The target is the DC-UbP/UBTD2 N-terminal domain-containing protein from the CS clade.

Target sequence: MGCASSTPVEEGTTGSNPFDALPAKEKPTKQYARPKWKSQEPMTLSQLQKKREEFWDTQPHYGGDRNIWDALKAACEADQETAKLLIESAGIIVAAHDMTVCYDERGAKYELPKYVLSEPVNLAKDQ

Starting nanobody, numbered sequentially along the chain: QVQLVESGGGLVQPGRSLRLSCAASGYLFRLLPSAWYRQAPGKQRELVASIYLLGRTDYADSVKGRFTISRDNGKNTVYLQMNSLKPEDTAVYYCNVGKKRYWGQGTQVTVSS

This is the structural model for those sequences.
């Protein structure tokens, strides 16, 4: 059964084309980059992890769709290939090259602080 | 990774109903959009219905008003309710997740008097 390999190779119709991509202006030439940043006060990995957990637990209460928040969290925690699948399949638009600003298909804005996207360059040692 | 298994196909008379189920495994299932496609003999596979993370649904014109796609994330299952079936609905129906990324093996639906 090679059903996936037998899908049509060309579509000439308008509308719900599954090849709808990110807007060309915002389509990165690289995988979605993660920001480089320095925390104002040095923090440990444990402190960073607690800060991330609080963000993900609380942000959906203030707006946006829980399913989109779940997809974004999964993308932040996944390897690049899985992150790309999640973002593109969910219809999430990455408006900044470093994933800090995203939109869903209804136009809702999702702002991701740098600390959920990467570790700061000045990460301190845990005790 | 997502693994998909369809069920619920069969032989039915015109005007009757069937409910297709697609049991999914893998943690990515509920984070990706789902769809049903169908392929009739000698024809190319065509999109029947889609359901997206925000709940938007899309339908092929030929099934609009008769078919309903839904999903239950708690059961890791996507459904296609097919009402008022017609002979032209005869096809193998395929479950899809991730905009053509993951596919089931298909279930036959035959509508014949």
């Amino acid at each position: 059964m090679g059903c996936a390999s037998s899908t049509p190779v060309e579509e000439g119709t308008t509308g719900s084309n599954p090849f709808d991509a990110l807007p060309a202006k915002e389509k990165p030439t690289k995988q979605y980059a993660r920001p480089k940043w320095k925390s104002q006060e040095p923090m440990t990995l444990s402190q960073l992890q607690k800060k991330r957990e609080e963000f993900w637990d609380t942000q959906p209460h203030y707006g946006g769709d829980r399913n989109i928040w779940d997809a974004l969290k999964a993308a932040c925690e996944a390897d690049q290939e899985t992150a790309k699948l999640l973002i593109e399949s969910a219809g999430i638009i990455v408006a900044a090259h470093d994933m800090t600003v995203c939109y869903d298909e209804r136009g809702a804005k999702y702002e991701l602080p740098k600390y959920v996207l990467s570790e700061p360059v000045n990460l301190a040692k845990d005790q | 990774q997502v693994q998909l298994v369809e069920s619920g196909g069969g032989l039915v008379q015109p005007g009757r109903s069937l409910r297709l189920s697609c049991a999914a495994s893998g943690y990515l299932f509920r984070l990706l959009p789902s769809a049903w496609y169908r392929q009739a003999p000698g024809k190319q596979r065509e999109l029947v219905a889609s359901i997206y993370l925000l709940g938007r649904t899309d339908y092929a014109d030929s099934v609009k008003g008769r078919f309903t796609i839904s999903r239950d994330n708690g059961k890791n299952t996507v459904y296609l309710q097919m009402n008022s079936l017609k002979p032209e609905d005869t096809a193998v129906y395929y479950c899809n997740v991730g905009k053509k990324r993951y596919w089931g093996q298909g279930t036959q639906v035959t509508v014949s008097s």

All structures and outcomes here come from computer prediction, not measurement, and real binding may differ.

Q: The binder's L54, in CDR2, lies against target D65, I68, D104, E105 and R106, with a backbone hydrogen bond to R106. Compare the L54D mutant with the starting design, our running best: which is predicted to bind more tightly?

A: The running best, by far. The mutant has no reliable placement on the target. Aspartate probably brings an unwelcome negative charge among three acidic residues and covers less of I68.

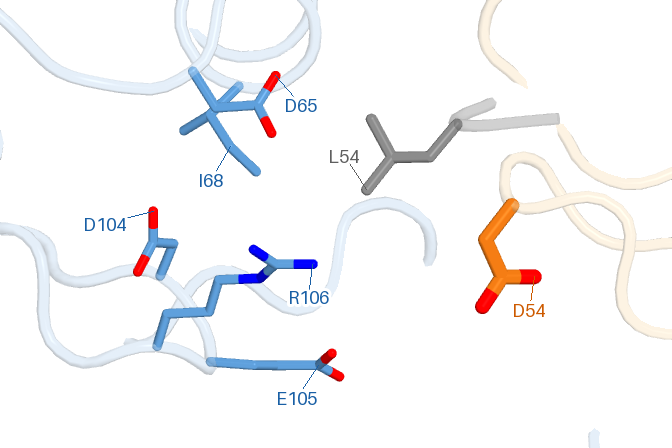
L54D beside target D65, I68, D104, E105 and R106, with the old side chain gray, the new one orange and target residues blue. Here and below, any dashes link polar atoms that lie close in one sampled model; the discussion ignores those that don't recur across predictions.

Q: In CDR1, the binder's L32 rests on the target's helical L85 and L86. If only predicted gains in binding count, does L32F qualify?

A: It doesn't; predicted binding goes down. F32 keeps both contacts and adds target S89, but the binder shifts. The ring may be too bulky to fit where leucine did.

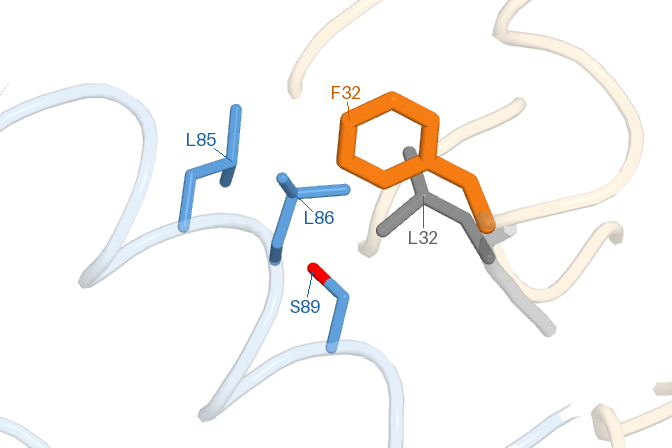
L32F with target L85, L86 and S89.

Q: The binder's L31 in CDR1 touches target D70 and L86, and its Y102 in CDR3 touches target L85. Is L31Q/Y102W expected to be stronger or weaker than the running best?

A: Much weaker, with no dependable bound arrangement. Glutamine may be too polar beside L86, or tryptophan too large beside L85; the two effects cannot be separated.

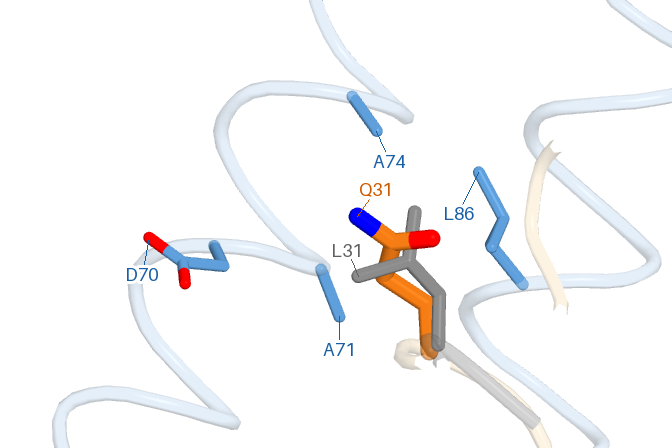
L31Q laid onto the earlier pose, with target D70, A71, A74 and L86.

Q: The binder's L28, in CDR1, leans on target T82 and L86. Which should bind more tightly in the model, L28T or the running best?

A: The running best, by a wide margin. The mutant's position becomes uncertain. Threonine is shorter, more polar and branched near the backbone, so it probably covers this nonpolar spot poorly.

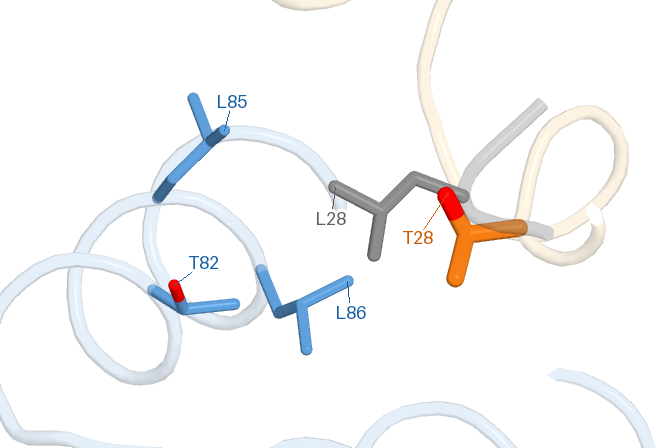
L28T with target T82, L85 and L86.

Q: L54G removes the binder side chain that sits among target D65, I68 and D104 to R106. Does it qualify as a predicted improvement?

A: It doesn't; computed binding falls sharply, and no convincing complex forms. Glycine adds no charge, which suggests that filling this space matters in itself. It may also loosen the backbone that bonds to R106.

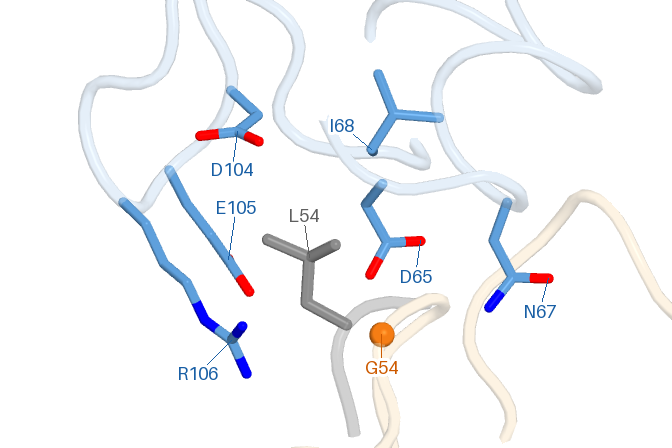
L54G laid onto the earlier pose, with target D65, N67, I68, D104, E105 and R106.

Q: The binder's L32 covers target L85 and L86, while its neighbor P33 meets target S89. Is L32N/P33A predicted to be a stronger or weaker binder?

A: Far weaker, and the model cannot place it with confidence. Asparagine would put a polar amide against two leucines, and losing proline could relax CDR1. Either or both may be responsible.

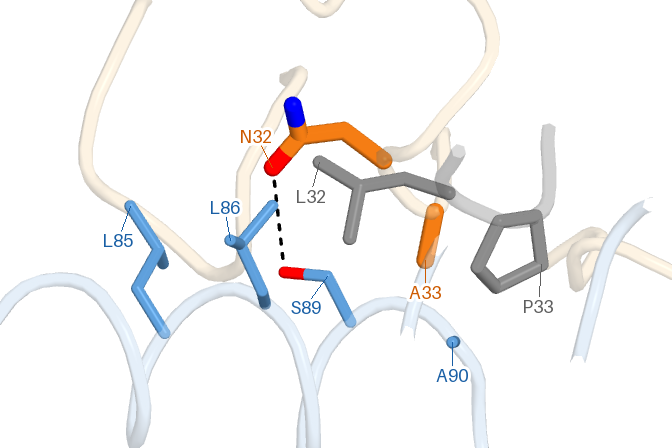
L32N/P33A with target L85, L86, S89 and A90.

Q: L32Y/L54F puts aromatic rings in place of two binder leucines, one on target L85 and L86, the other between target I68 and R106. Does the mutant or the running best have the tighter predicted binding?

A: The running best, by a long way. The mutant finds no trustworthy fit. Crowding at 32 would agree with L32F, but this pair cannot show whether F54 is tolerated alone.

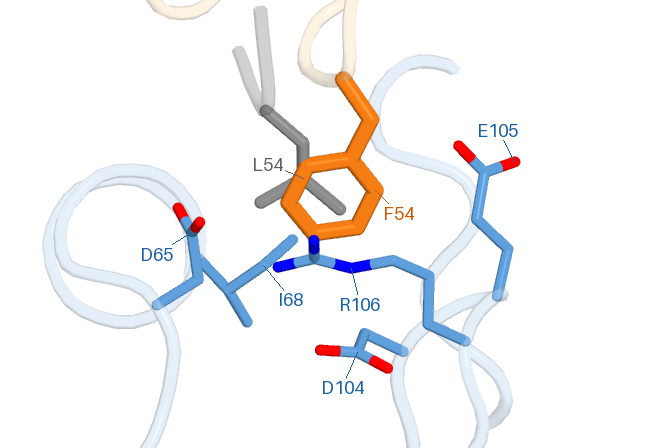
L54F with target D65, I68, D104, E105 and R106.

Q: The binder's L28 contacts target T82 and L86, and its G98 in CDR3 only grazes target L85 and S89. Does L28I/G98E make the cut for better predicted binding?

A: It doesn't; the expected loss is large, and the binding mode is unresolved. Isoleucine shares threonine's early branching, which may suit position 28 poorly. Equally, glutamate may intrude where glycine left room.

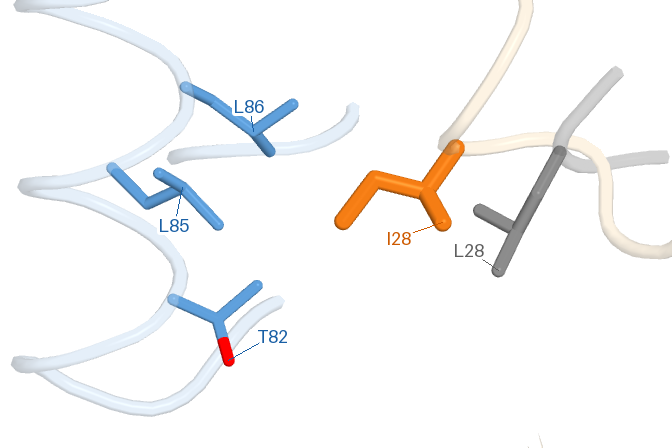
L28I with target T82, L85 and L86.

Q: L54S puts a small hydroxyl side chain in place of the binder leucine facing target D65, I68 and D104 to R106. Is the prediction stronger or weaker binding?

A: Weaker, though less drastically than with aspartate or glycine. The placement is again unreliable. Serine is probably too short to span this site.

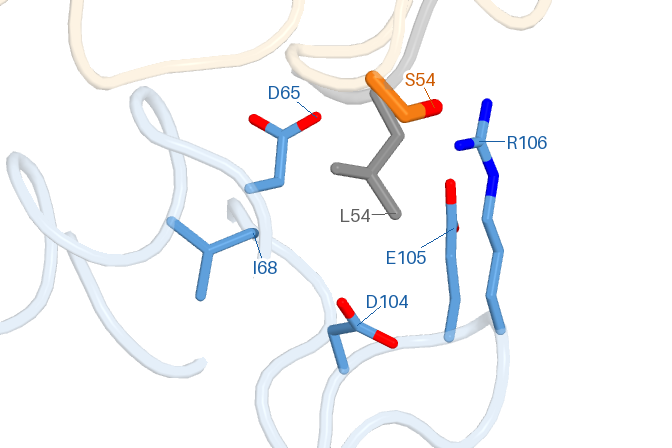
L54S laid onto the earlier pose, with target D65, I68, D104, E105 and R106.

Q: The binder's L54 sits by target I68 and its charged neighbors, and its K99 in CDR3 touches target S89. Compare L54Q/K99L with the running best: which is modelled to bind more tightly?

A: The mutant, which becomes the running best. Q54 hydrogen-bonds to target D65 and D104, keeping the I68 contact and the backbone bond to R106. L99 reaches target P18, F19 and L22 as well as S89. The binder shifts, bringing its P33 and A35 against F19 and letting its Y37 hydrogen-bond to that residue's backbone. An uncharged amide plausibly suits the acids, and leucine the nonpolar patch, but neither substitution can take sole credit.

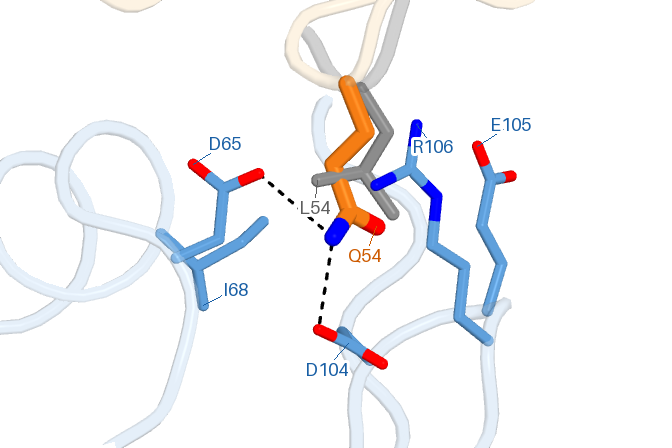
L54Q with target D65, I68, D104, E105 and R106.

Q: In CDR1, the binder's R30 forms a salt bridge with target D70, and its P33 now touches target F19 and S89. Does R30L/P33R qualify as a predicted gain?

A: It doesn't; predicted binding drops steeply. L30 makes no lasting contact, and R33 touches only S89. The binder moves, picking up contacts with target A71 and E88, but its A35 and Y37 lose their hold on F19 and its L28 leaves target T82. The lost salt bridge and the bulky new arginine are both possible causes.

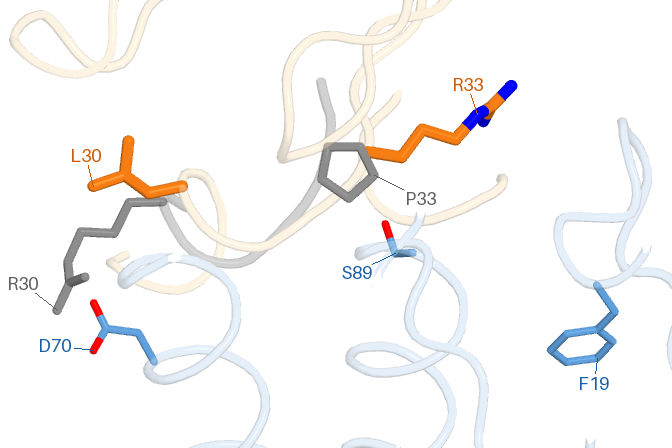
R30L/P33R with target F19, D70 and S89.

Q: The binder's Q54 hydrogen-bonds to target D65 and D104 and lies against I68 and R106. Is Q54M expected to be stronger or weaker than the running best?

A: Stronger, so it is carried forward alongside L99. M54 gives up both side-chain hydrogen bonds, keeps the backbone bond to R106 and restores contact with target E105. Despite its charged rim, the site seems to reward a long, flexible, nonpolar chain that can settle against I68 and the carbon portions of its neighbors.

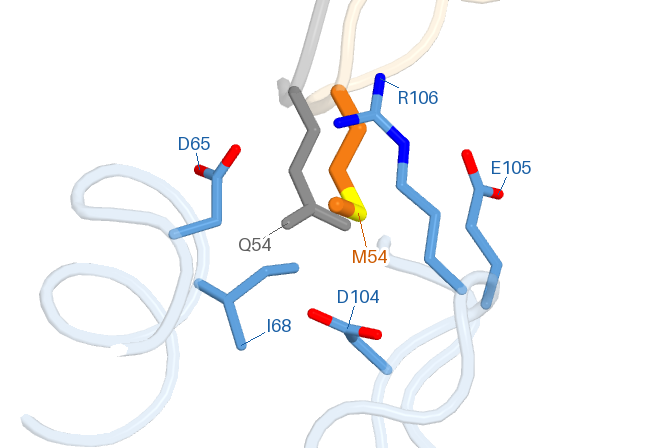
Q54M with target D65, I68, D104, E105 and R106.

Q: In CDR2, the binder's S50 hydrogen-bonds to target N17 and touches F19, while its L53 rests on target N67 and bonds to it through the backbone. Which is predicted to bind more tightly, S50R/L53G or the running best?

A: The running best, by far. No credible bound position emerges for the mutant. Arginine may crowd N17 and F19, and glycine removes the side chain covering N67, but their shares of the loss are unknown.

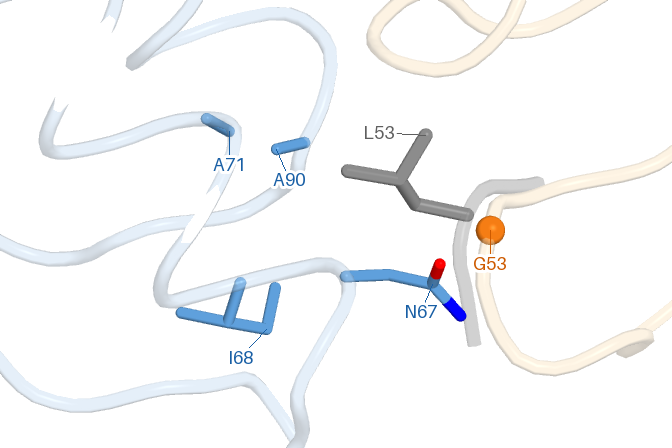
L53G laid onto the earlier pose, with target N67, I68, A71 and A90.

Q: The binder's P33 lies against target F19 and S89. With room only for mutants that raise predicted binding, does P33L qualify?

A: It doesn't; binding is predicted to decline. Unlike proline, leucine has a backbone NH, and L33 gains a backbone hydrogen bond to S89. The binder shifts toward target A71 and E88, while its residues 33, 35 and 37 lose F19. The new contacts apparently do not repay that loss.

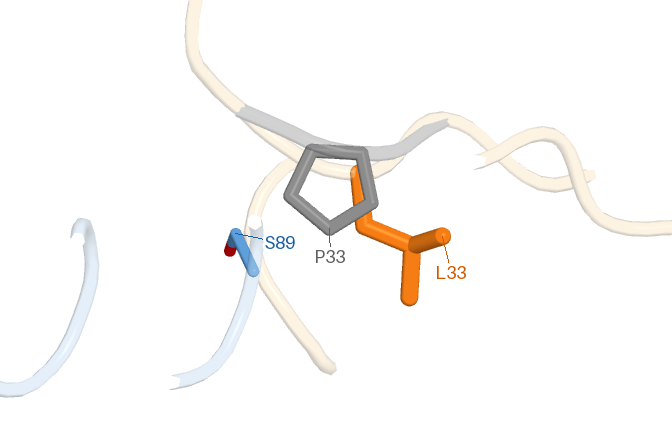
L33 and target S89, with the binder before P33L laid onto the new pose.

Q: The binder's L99 contacts target P18, F19 and S89. Is L99R a stronger or weaker binder in the prediction?

A: Weaker. R99 keeps only S89. The binder's K100 gains target D20, but its Y37 loses the bond to F19 and its Y52 leaves P18. This suggests that a nonpolar residue serves better here than a long, positive one, and that K99L may have contributed to the earlier gain.

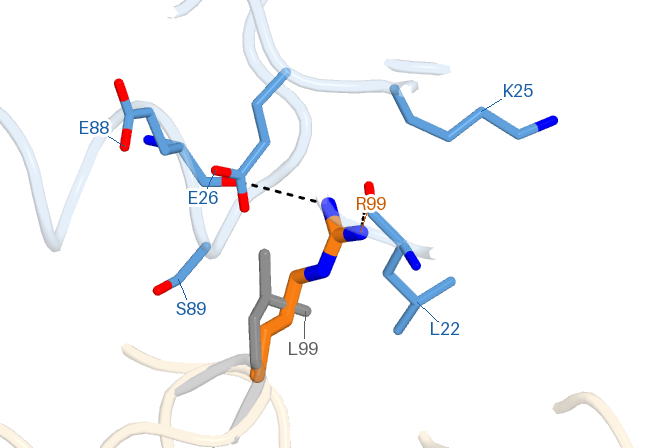
L99R with target L22, K25, E26, E88 and S89, the old binder laid onto the new pose.

Q: P33D places an acid where the binder's proline meets target F19 and S89. Compare it with the running best: which has the tighter computed binding?

A: The mutant, now the running best. D33 hydrogen-bonds to S89 through both backbone and side chain, and as the binder shifts, its L99 gains target E88. The binder's A35 and Y37 lose F19, just as with P33L. The likely difference is the extra bond, since a short carboxylate is a good partner for a serine hydroxyl.

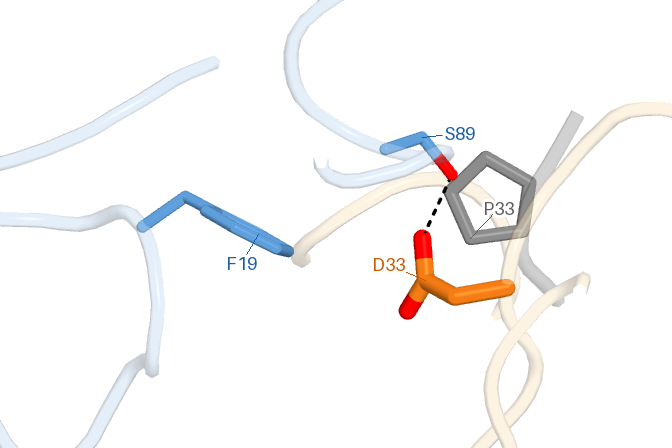
P33D with target F19 and S89.

Q: The binder's L31 bridges target D70 and L86. Does L31I, a swap for its isomer, qualify as a predicted improvement?

A: It doesn't; expected binding falls a long way. I31 keeps L86 but loses D70, and the binder moves. Branching closer to the backbone probably stops it from spanning both, so shape seems to matter as well as hydrophobicity.

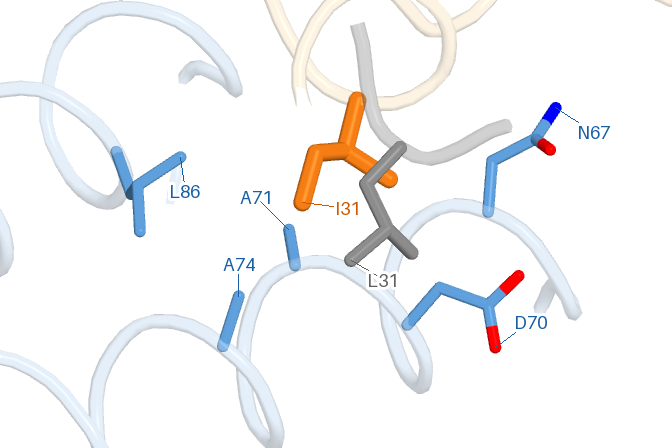
L31I with target N67, D70, A71, A74 and L86.

The best design overall is P33D/L54M/K99L, which has a confidently modelled interface and is predicted to bind far better than the starting nanobody.

Final sequence: QVQLVESGGGLVQPGRSLRLSCAASGYLFRLLDSAWYRQAPGKQRELVASIYLMGRTDYADSVKGRFTISRDNGKNTVYLQMNSLKPEDTAVYYCNVGLKRYWGQGTQVTVSS

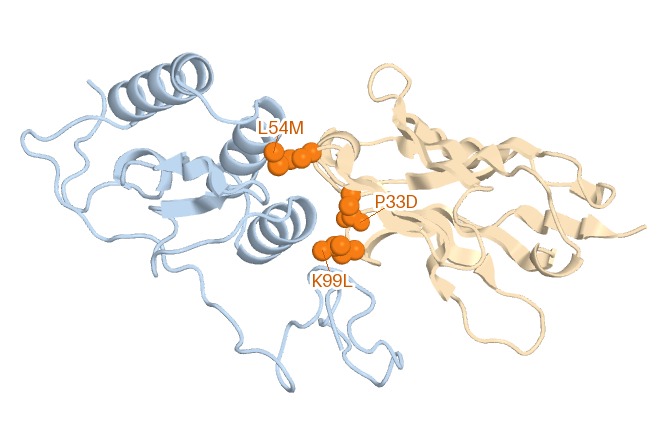
The final complex, with the target pale blue, the binder pale orange and the side chains that differ from the start as orange spheres.

Against this target, the predictions favor leucines at binder positions 28, 31 and 32, gathered around target L86 and reaching D70 and L85. They favor a long, uncharged side chain at 54, with methionine the preferred one, lying against target I68 while its backbone bonds to R106. Beside target S89, they favor aspartate at 33 for hydrogen bonding and leucine at 99. The binder's L53 covers target N67 and A90, and its R56 and R101 form salt bridges with target E105 and E81, though none of these three was tested alone.

The predictions disfavor small or acidic residues at 54, threonine at 28, isoleucine at 31, aromatic bulk at 32, leucine at 33 and arginine at 99. Contact with target F19 appears dispensable when S89 is well engaged. Close side-chain fit seems to matter more than simply adding contacts or hydrogen bonds.